An arginine stands out on the helical face of this site, with an asparagine, a phenylalanine and an isoleucine close by and a tyrosine-bearing loop beyond. The target is a DUF86 domain-containing protein from Alphaproteobacteria, and we are comparing variants of a 63-residue helical minibinder against it. Every structure here is computed, and every verdict on binding is drawn from those models without any measurement.

Target sequence: MRFMSSSDPLKRIADMLEQVMRIESHLAGHDLETFRANALAQDAVERCLERICEAARKIGERLDERYPAVDFPNLRRFGSILRHDYGDVDVEIIWQVAVGRLPLLKAACRTELGL

Starting binder: MKKTKEEQLLEEYNEDAKELLTNPNLTEKERKKIAAQIIIDTLLMGGKVFYKDEKELDRLLAD

The two are predicted to dock like this:
């Protein structure tokens, strides 16, 4: 059995994967228009995105060269944008990140975890 | 010599982004908002466009 500590980067990667899967659950059955009308789903997805970006921040640059298509540097910067409200991150941006970018992150997390 | 369509797009994006970021009539809040939009564009397009001066973006989005 492999030893893992709570500060292990693999723990952060597993946390990201869990949050991606929660987003998939929250988005199940939605398209952009039904998502626009569902404030609870919007808040849930945004919260999961914040958790994903925070985990990426704590991993730092460790995965950047291995998974350039994920764009971890800009994923970390996106977390800063969400925390500080620098721009208008509207529902369409939340949707497009969740649907268009997170599948690449999911694949990278699964690879790192041996899944 | 001859630039690809992708190289032309990136050059045009950087010219437009630099013009916006250096506009002397903007407040600091407005400049940060432009920097945030640049990051969002880059992320959504999978890095096909990006602002070449990443240190300037990081400075603007610091905090």
């Amino acid at each position: 059995m492999r030893f893992m500590s709570s500060s292990d980067p693999l723990k952060r990667i597993a946390d990201m994967l869990e949050q991606v899967m929660r987003i998939e659950s929250h988005l199940a059955g939605h398209d952009l228009e039904t998502f626009r009308a569902n404030a609870l789903a919007q808040d849930a997805v945004e919260r999961c995105l914040e958790r994903i970006c925070e985990a990426a921040r704590k991993i730092g640059e460790r995965l950047d060269e291995r998974y350039p298509a994920v764009d971890f540097p800009n994923l970390r910067r996106f977390g800063s944008i969400l925390r500080h409200d620098y721009g208008d991150v509207d529902v369409e941006i939340i949707w497009q990140v969740a649907v268009g970018r997170l599948p690449l992150l999911k694949a990278a997390c699964r690879t790192e975890l041996g899944l | 010599m001859k630039k690809t369509k992708e190289e032309q797009l990136l050059e045009e994006y950087n010219e437009d982004a630099k013009e916006l970021l250096t506009n002397p009539n903007l407040t600091e809040k407005e400049r940060k908002k432009i920097a945030a939009q640049i990051i969002i564009d880059t992320l959504l397009m999978g890095g096909k466009v990006f602002y070449k001066d990443e240190k300037e973006l990081d400075r603007l989005l610091a905090d």

The arginine is the target's R77, which forms salt bridges with E54 and D58 on the binder's third helix. The second helix lays A36, I39, I40 and L43 across the target's N74, F78 and I81. Throughout, residues numbered up to 63 are the binder's and higher numbers are the target's. Each round is compared with the parent, the best design so far, and only an improvement is carried forward.

In round 1, swapping in K18F and I39V is predicted to leave a stronger binder. Position 18, on the first helix, has no steady contact with the target as either residue. On the second helix, V39 reaches N74, R77 and I81 just as isoleucine does, while T42 gains a hydrogen bond to N74 and K33 loses its salt bridge to D88. The smaller side chain may let the helix settle better, though this round cannot divide the credit. Both substitutions pass into the parent.

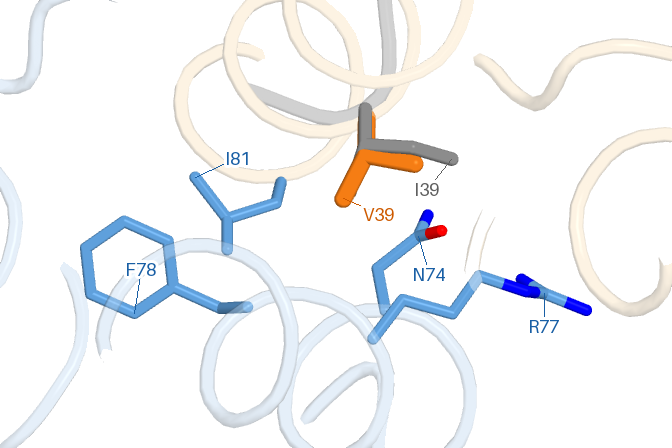
I39V beside target N74, R77, F78 and I81, with the old side chain gray, the new one orange and the target's residues blue. Throughout, dashed lines are the polar contacts of just the one model drawn; the text counts only contacts that most of the models share.

In round 2, modelled engagement by the K5E and L61I variant is essentially unchanged. Position 5 lies on the first helix, off the interface. On the third helix, L61 rests against Y86 and makes a backbone hydrogen bond to S80; isoleucine keeps Y86, loses that bond and touches R77, apparently an even trade.

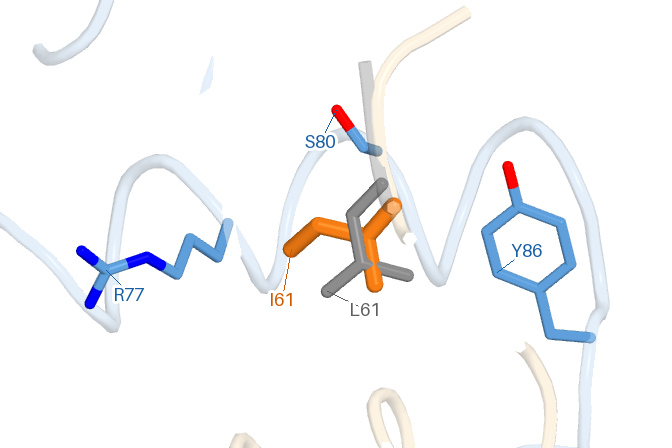
L61I with target R77, S80 and Y86.

L61E, applied in round 3, yields a far looser binder in the prediction. The glutamate abandons S80 and Y86 to lie against R76 and R77, forming a salt bridge with R76. L60 takes over the bond to S80, but D63 loses its salt bridge to R83 and T42 its hydrogen bond to N74. I infer that the new ion pair is a poor replacement for a hydrophobic side chain against Y86.

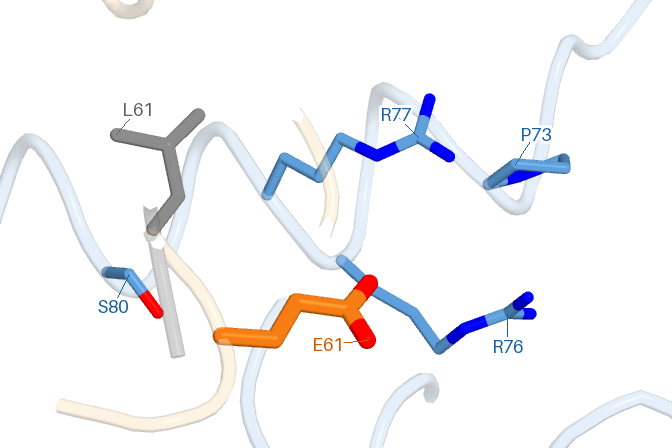
L61E near target P73, R76, R77 and S80, with the old binder overlaid on the new pose.

Swapping in T42M in round 4 should leave predicted binding about as good as before. This second-helix threonine hydrogen-bonds to N74, whereas methionine simply leans on it. The bond seems dispensable, at least when packing takes its place.

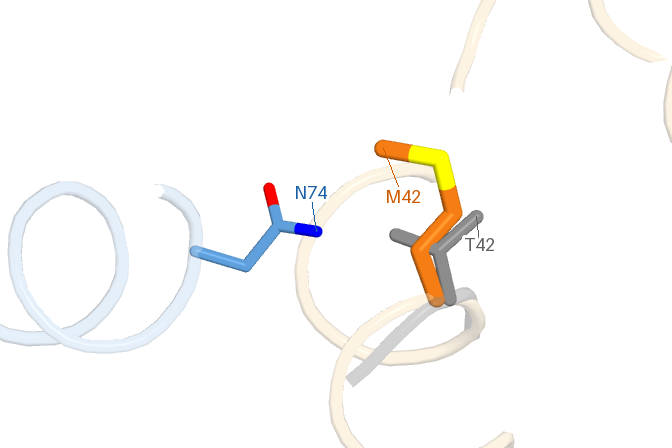
T42M beside target N74.

In round 5, computed engagement by the L20K variant holds steady. Neither side chain at this first-helix position makes lasting contact with the target, and T42 merely goes from hydrogen-bonding N74 to resting against it. The parent keeps its leucine.

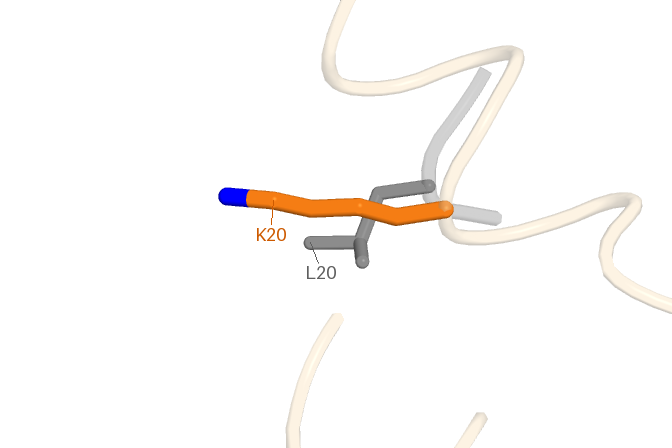
L20K, with no target residue near enough to draw.

A36L in round 6 yields a much looser predicted binder. The alanine, on the second helix, sits against I81, and leucine extends to D85 and D88 as well. K32 and K33 gain salt bridges to those aspartates, but K32 leaves Y86, I40 leaves I81 and T42 loses its hydrogen bond. Probably there is room for little more than a methyl group here, and the extra bulk shifts the helix off its seat.

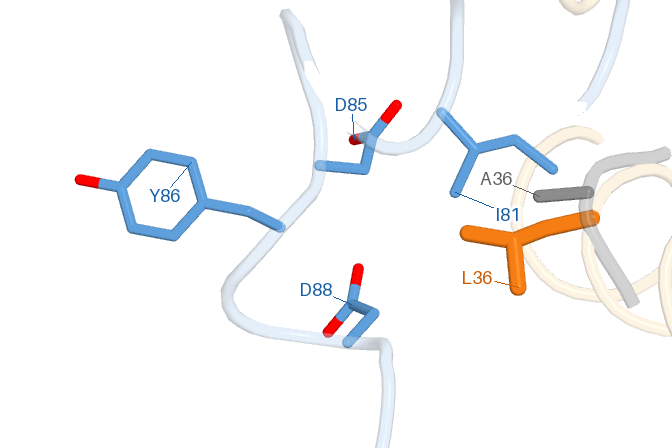
A36L among target I81, D85, Y86 and D88.

In round 7, introducing V39L is expected to weaken binding greatly. Leucine meets the same N74, R77 and I81 as valine, yet L43 loses touch with D71 and the bond from T42 to N74 goes. Leucine is longer and branches farther from the backbone, so it may prop the helix away from the surface.

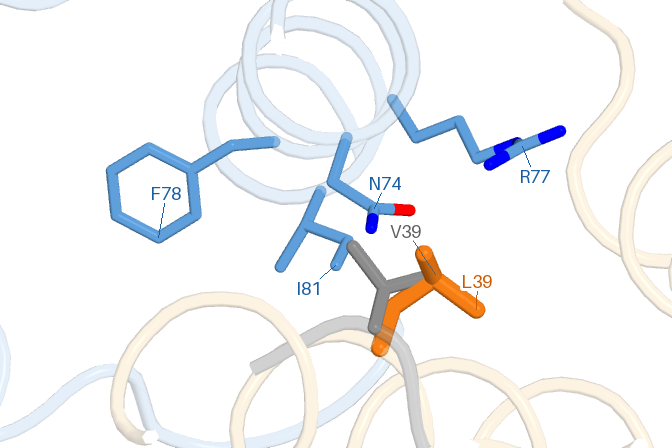
V39L against target N74, R77, F78 and I81.

In round 8, predicted engagement by the K32D variant wanes sharply. Both residues lie against Y86 from the second helix, so the contacts alone do not explain it. One plausible reading is electrostatic, since a carboxylate now faces a loop that already carries D85 and D88. Aspartate also has less aliphatic chain to offer the tyrosine ring.

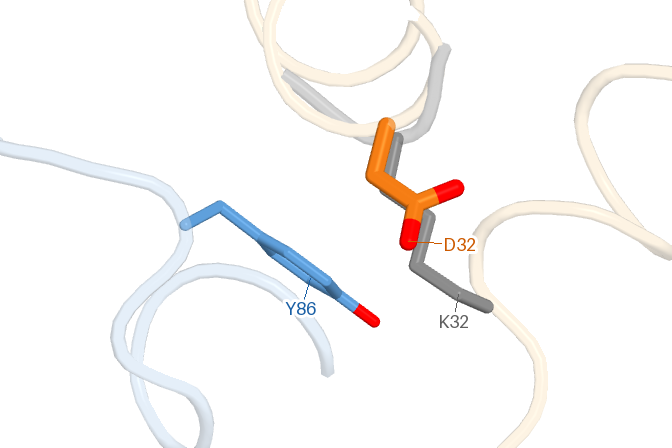
K32D beside target Y86.

I40V in round 9 yields a binder computed to be roughly equivalent to the parent. The shorter side chain gives up I81 but still reaches F78 and I93 from the second helix, which suggests that this hydrophobic patch tolerates a little trimming.

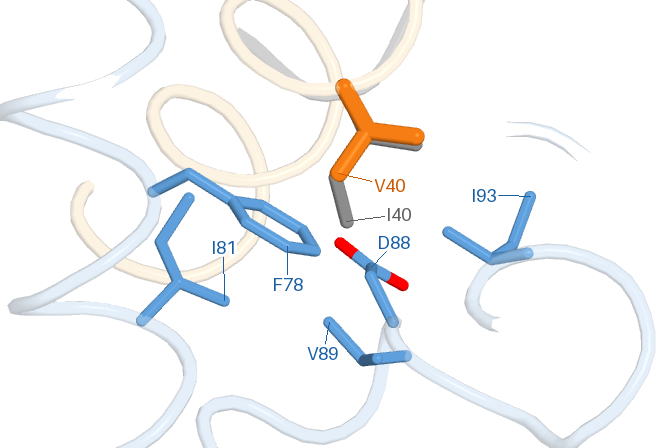
I40V with target F78, I81, D88, V89 and I93.

In round 10, swapping in I40M and D58E leaves a weaker binder in the model. Methionine keeps F78, I81 and I93 and adds V89, while glutamate preserves the salt bridge to R77. N74 exchanges its hydrogen bond with T42 for one with Y51. These contacts show no obvious defect; either longer side chain could be a strained fit, and the two cannot be judged separately.

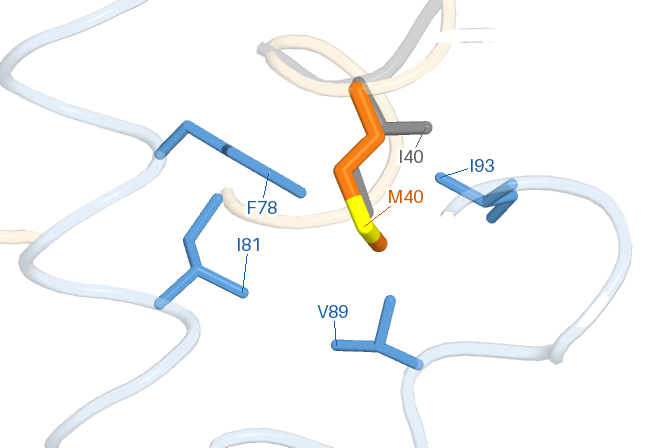
I40M with target F78, I81, V89 and I93.

In round 11, modelled engagement by the F50K variant intensifies. This loop position has no stable target contact before or after, but its neighbour Y51 now lies against N74 and hydrogen-bonds to it in place of T42, and L43 gains packing against R101. The effect looks indirect, perhaps through how the loop sits. F50K joins the parent.

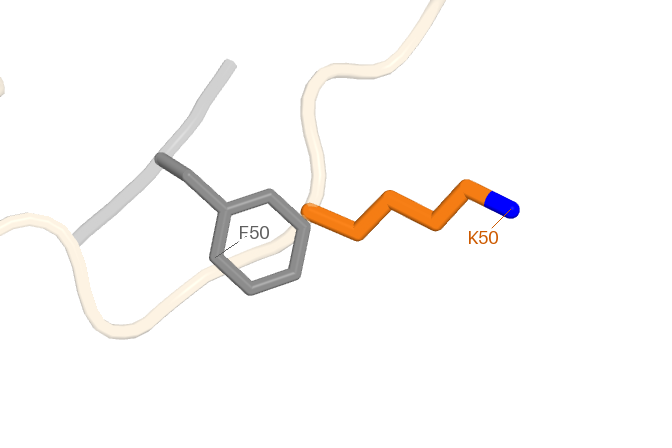
F50K, with the old binder overlaid on the new pose and no target residue in drawing range.

V39I, applied to this parent in round 12, yields a looser predicted binder. N74, R77 and I81 remain in contact, while Y51 loses its contact with R77. With position 39 changed alone, valine comes out ahead of isoleucine, which agrees with the leucine result in suggesting that space here is tight.

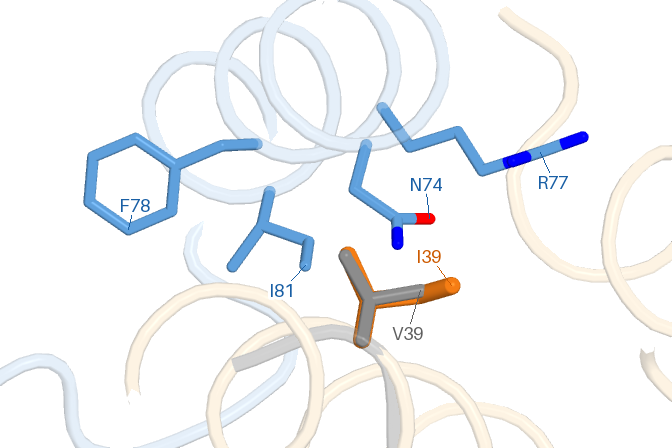
V39I against target N74, R77, F78 and I81.

In round 13, putting in L20K is predicted to strengthen binding. The lysine itself still has no steady partner on the target. Elsewhere I40 gains D88, T42 takes N74 back from Y51, and L43 loses its packing against R101, none of which clearly explains the gain. The same substitution is neutral in round 5, before F50K, so its value appears to depend on the background. It enters the parent.

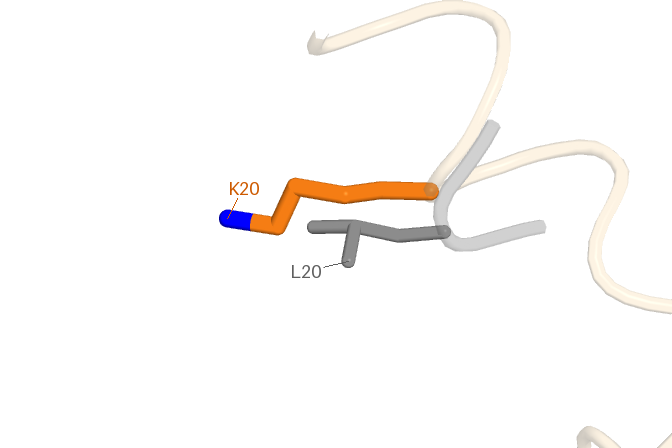
L20K, with no target residue close enough to appear.

In round 14, computed engagement by the Y13W variant stays about the same. One aromatic replaces another on the first helix, and neither holds a contact with the target.

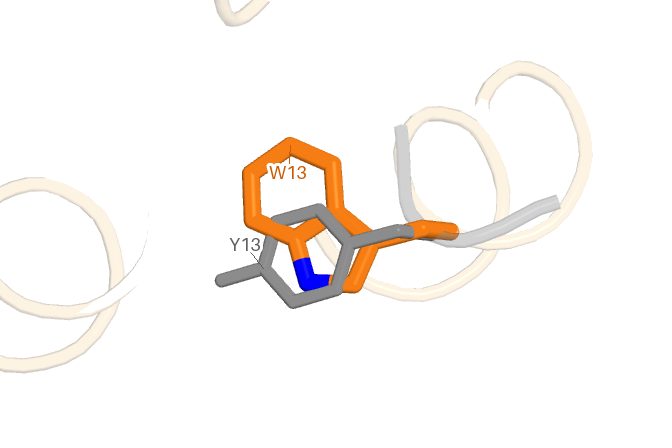
Y13W, with no target residue in drawing range.

D58Y with A62S, in round 15, yields a far looser binder by prediction. Tyrosine lies against R77 but cannot replace the aspartate's salt bridge; E54 loses its bridge to R77 too, and I40 leaves D88. In the tail, position 62 goes from grazing H84 to grazing S80. Stripping the arginine of its acidic partners is the likelier cause, although the substitutions are not tested apart.

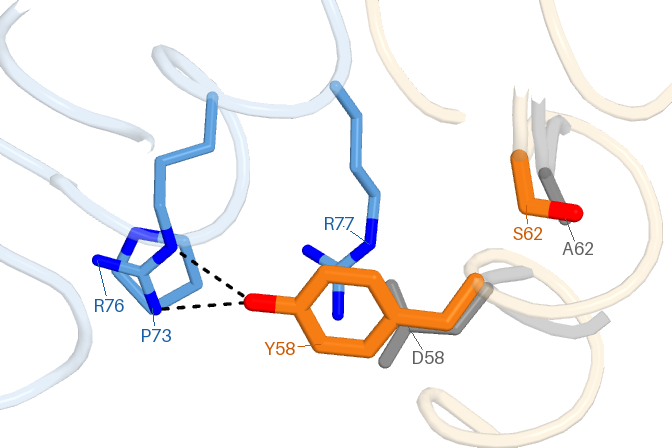
D58Y and A62S with target P73, R76 and R77.

In round 16, swapping in Q37N is expected to leave an equally good binder. The second-helix glutamine only brushes D88, and asparagine brushes G87 and D88. I40 loses its contact with D88 at no evident cost.

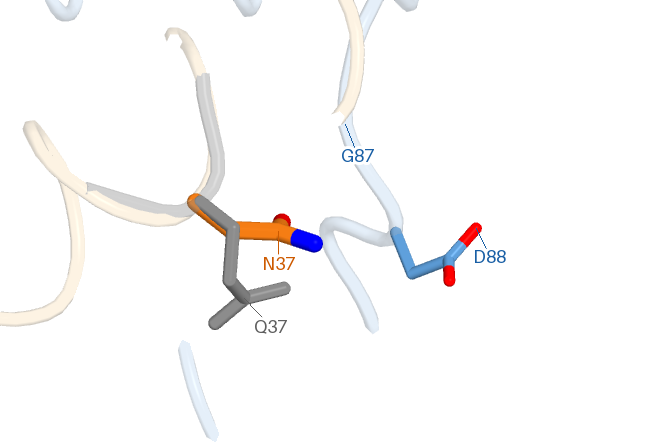
Q37N beside target G87 and D88.

In round 17, predicted engagement by the K32F and V39T variant persists at about the parent's level. Phenylalanine keeps Y86 and adds H84 and G87, while threonine, close to valine in shape, keeps N74, R77 and I81. K29 picks up Y86 and L61 picks up R77, but A36 loses Y86 and I40 loses I81 and D88. Position 32 may not need a positive charge, though one substitution could be masking the other's cost.

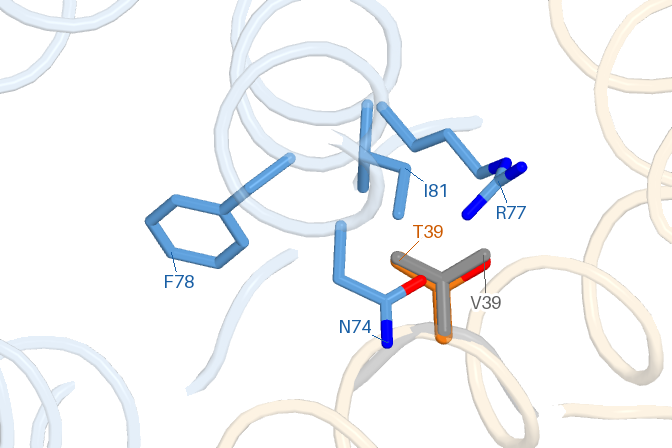
V39T against target N74, R77, F78 and I81.

A17V with L61F, in round 18, yields a binder modelled as on a par with the parent. Position 17, on the first helix, stays out of the interface. Phenylalanine retains I81 and Y86 and lies against R77 and S80, without leucine's backbone hydrogen bond, while I40 loses I81 and D88. Taken with the isoleucine and glutamate variants, this suggests that hydrophobic character matters more at 61 than exact shape.

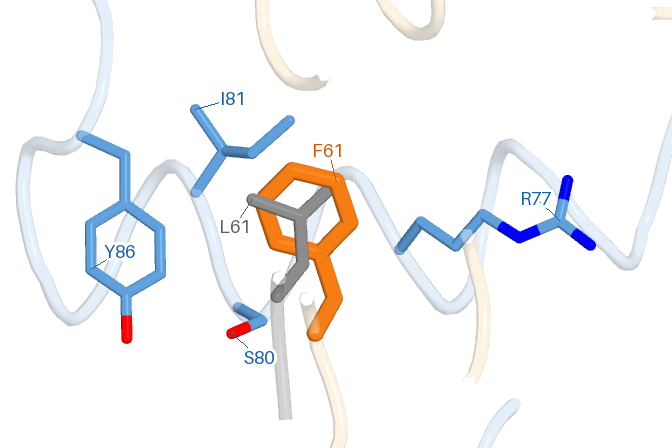
L61F with target R77, S80, I81 and Y86.

In round 19, introducing V39E and D63H is predicted to leave a much weaker binder. E39 keeps valine's partners and adds a hydrogen bond to N74 and a salt bridge to R77. At the terminus, D63 hydrogen-bonds to S80 and H84 and pairs with R83, whereas histidine makes only backbone hydrogen bonds to R83 and H84. The interface also shifts: I40 loses F78 and D88 and T42 its hydrogen bond, as L43, L44 and K50 gain V97, I93 and D71 respectively. Crowding a charge into position 39, losing the terminal salt bridge, or both could be responsible.

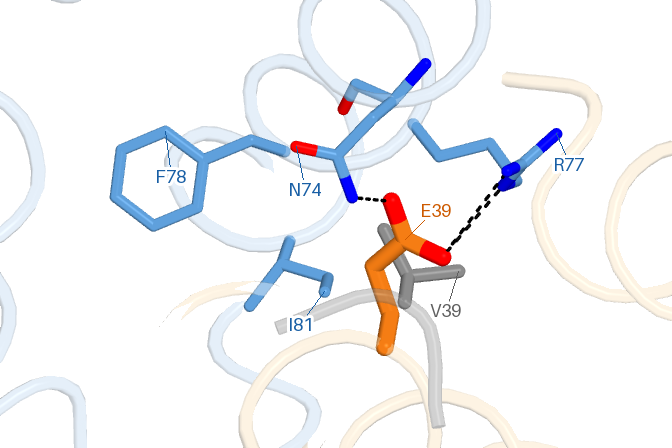
V39E against target N74, R77, F78 and I81.

The best design overall is the one from round 13, carrying K18F, L20K, I39V and F50K. It is predicted to bind far better than the start, and its interface is modelled with confidence.

Final binder: MKKTKEEQLLEEYNEDAFEKLTNPNLTEKERKKIAAQIVIDTLLMGGKVKYKDEKELDRLLAD

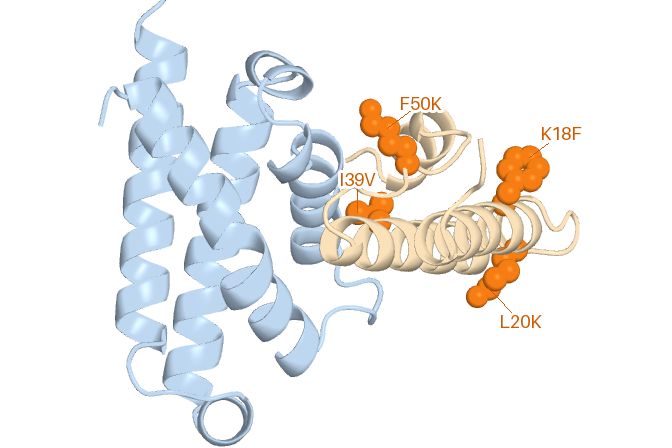
The whole final complex, with the target pale blue, the binder pale orange and the side chains that differ from the start as orange spheres.

What the predictions favor on this target is a close-fitting hydrophobic face on the second helix. That means alanine at 36 against I81, a compact branched residue at 39, preferably valine, against N74, R77 and I81, and isoleucine or valine at 40 against F78 and I93. L43 and L44, never varied here, extend that face toward Q96, V97 and R101. Around it, the models favor acidic residues at 54 and 58 for R77 and at 63 for R83, though the evidence comes from paired substitutions. Y86 is best served by a hydrophobic residue at 61 and by lysine, or possibly an aromatic, at 32. Lysines at 20 and 50 help in combination without steadily touching the target.

The predictions argue against extra bulk at 36 or 39, an acid at 32 or 61 and probably at 39, and leaving R77 without its acidic partners. A new salt bridge is no assurance of a gain, since several of the poorest variants make one while losing the close packing around it.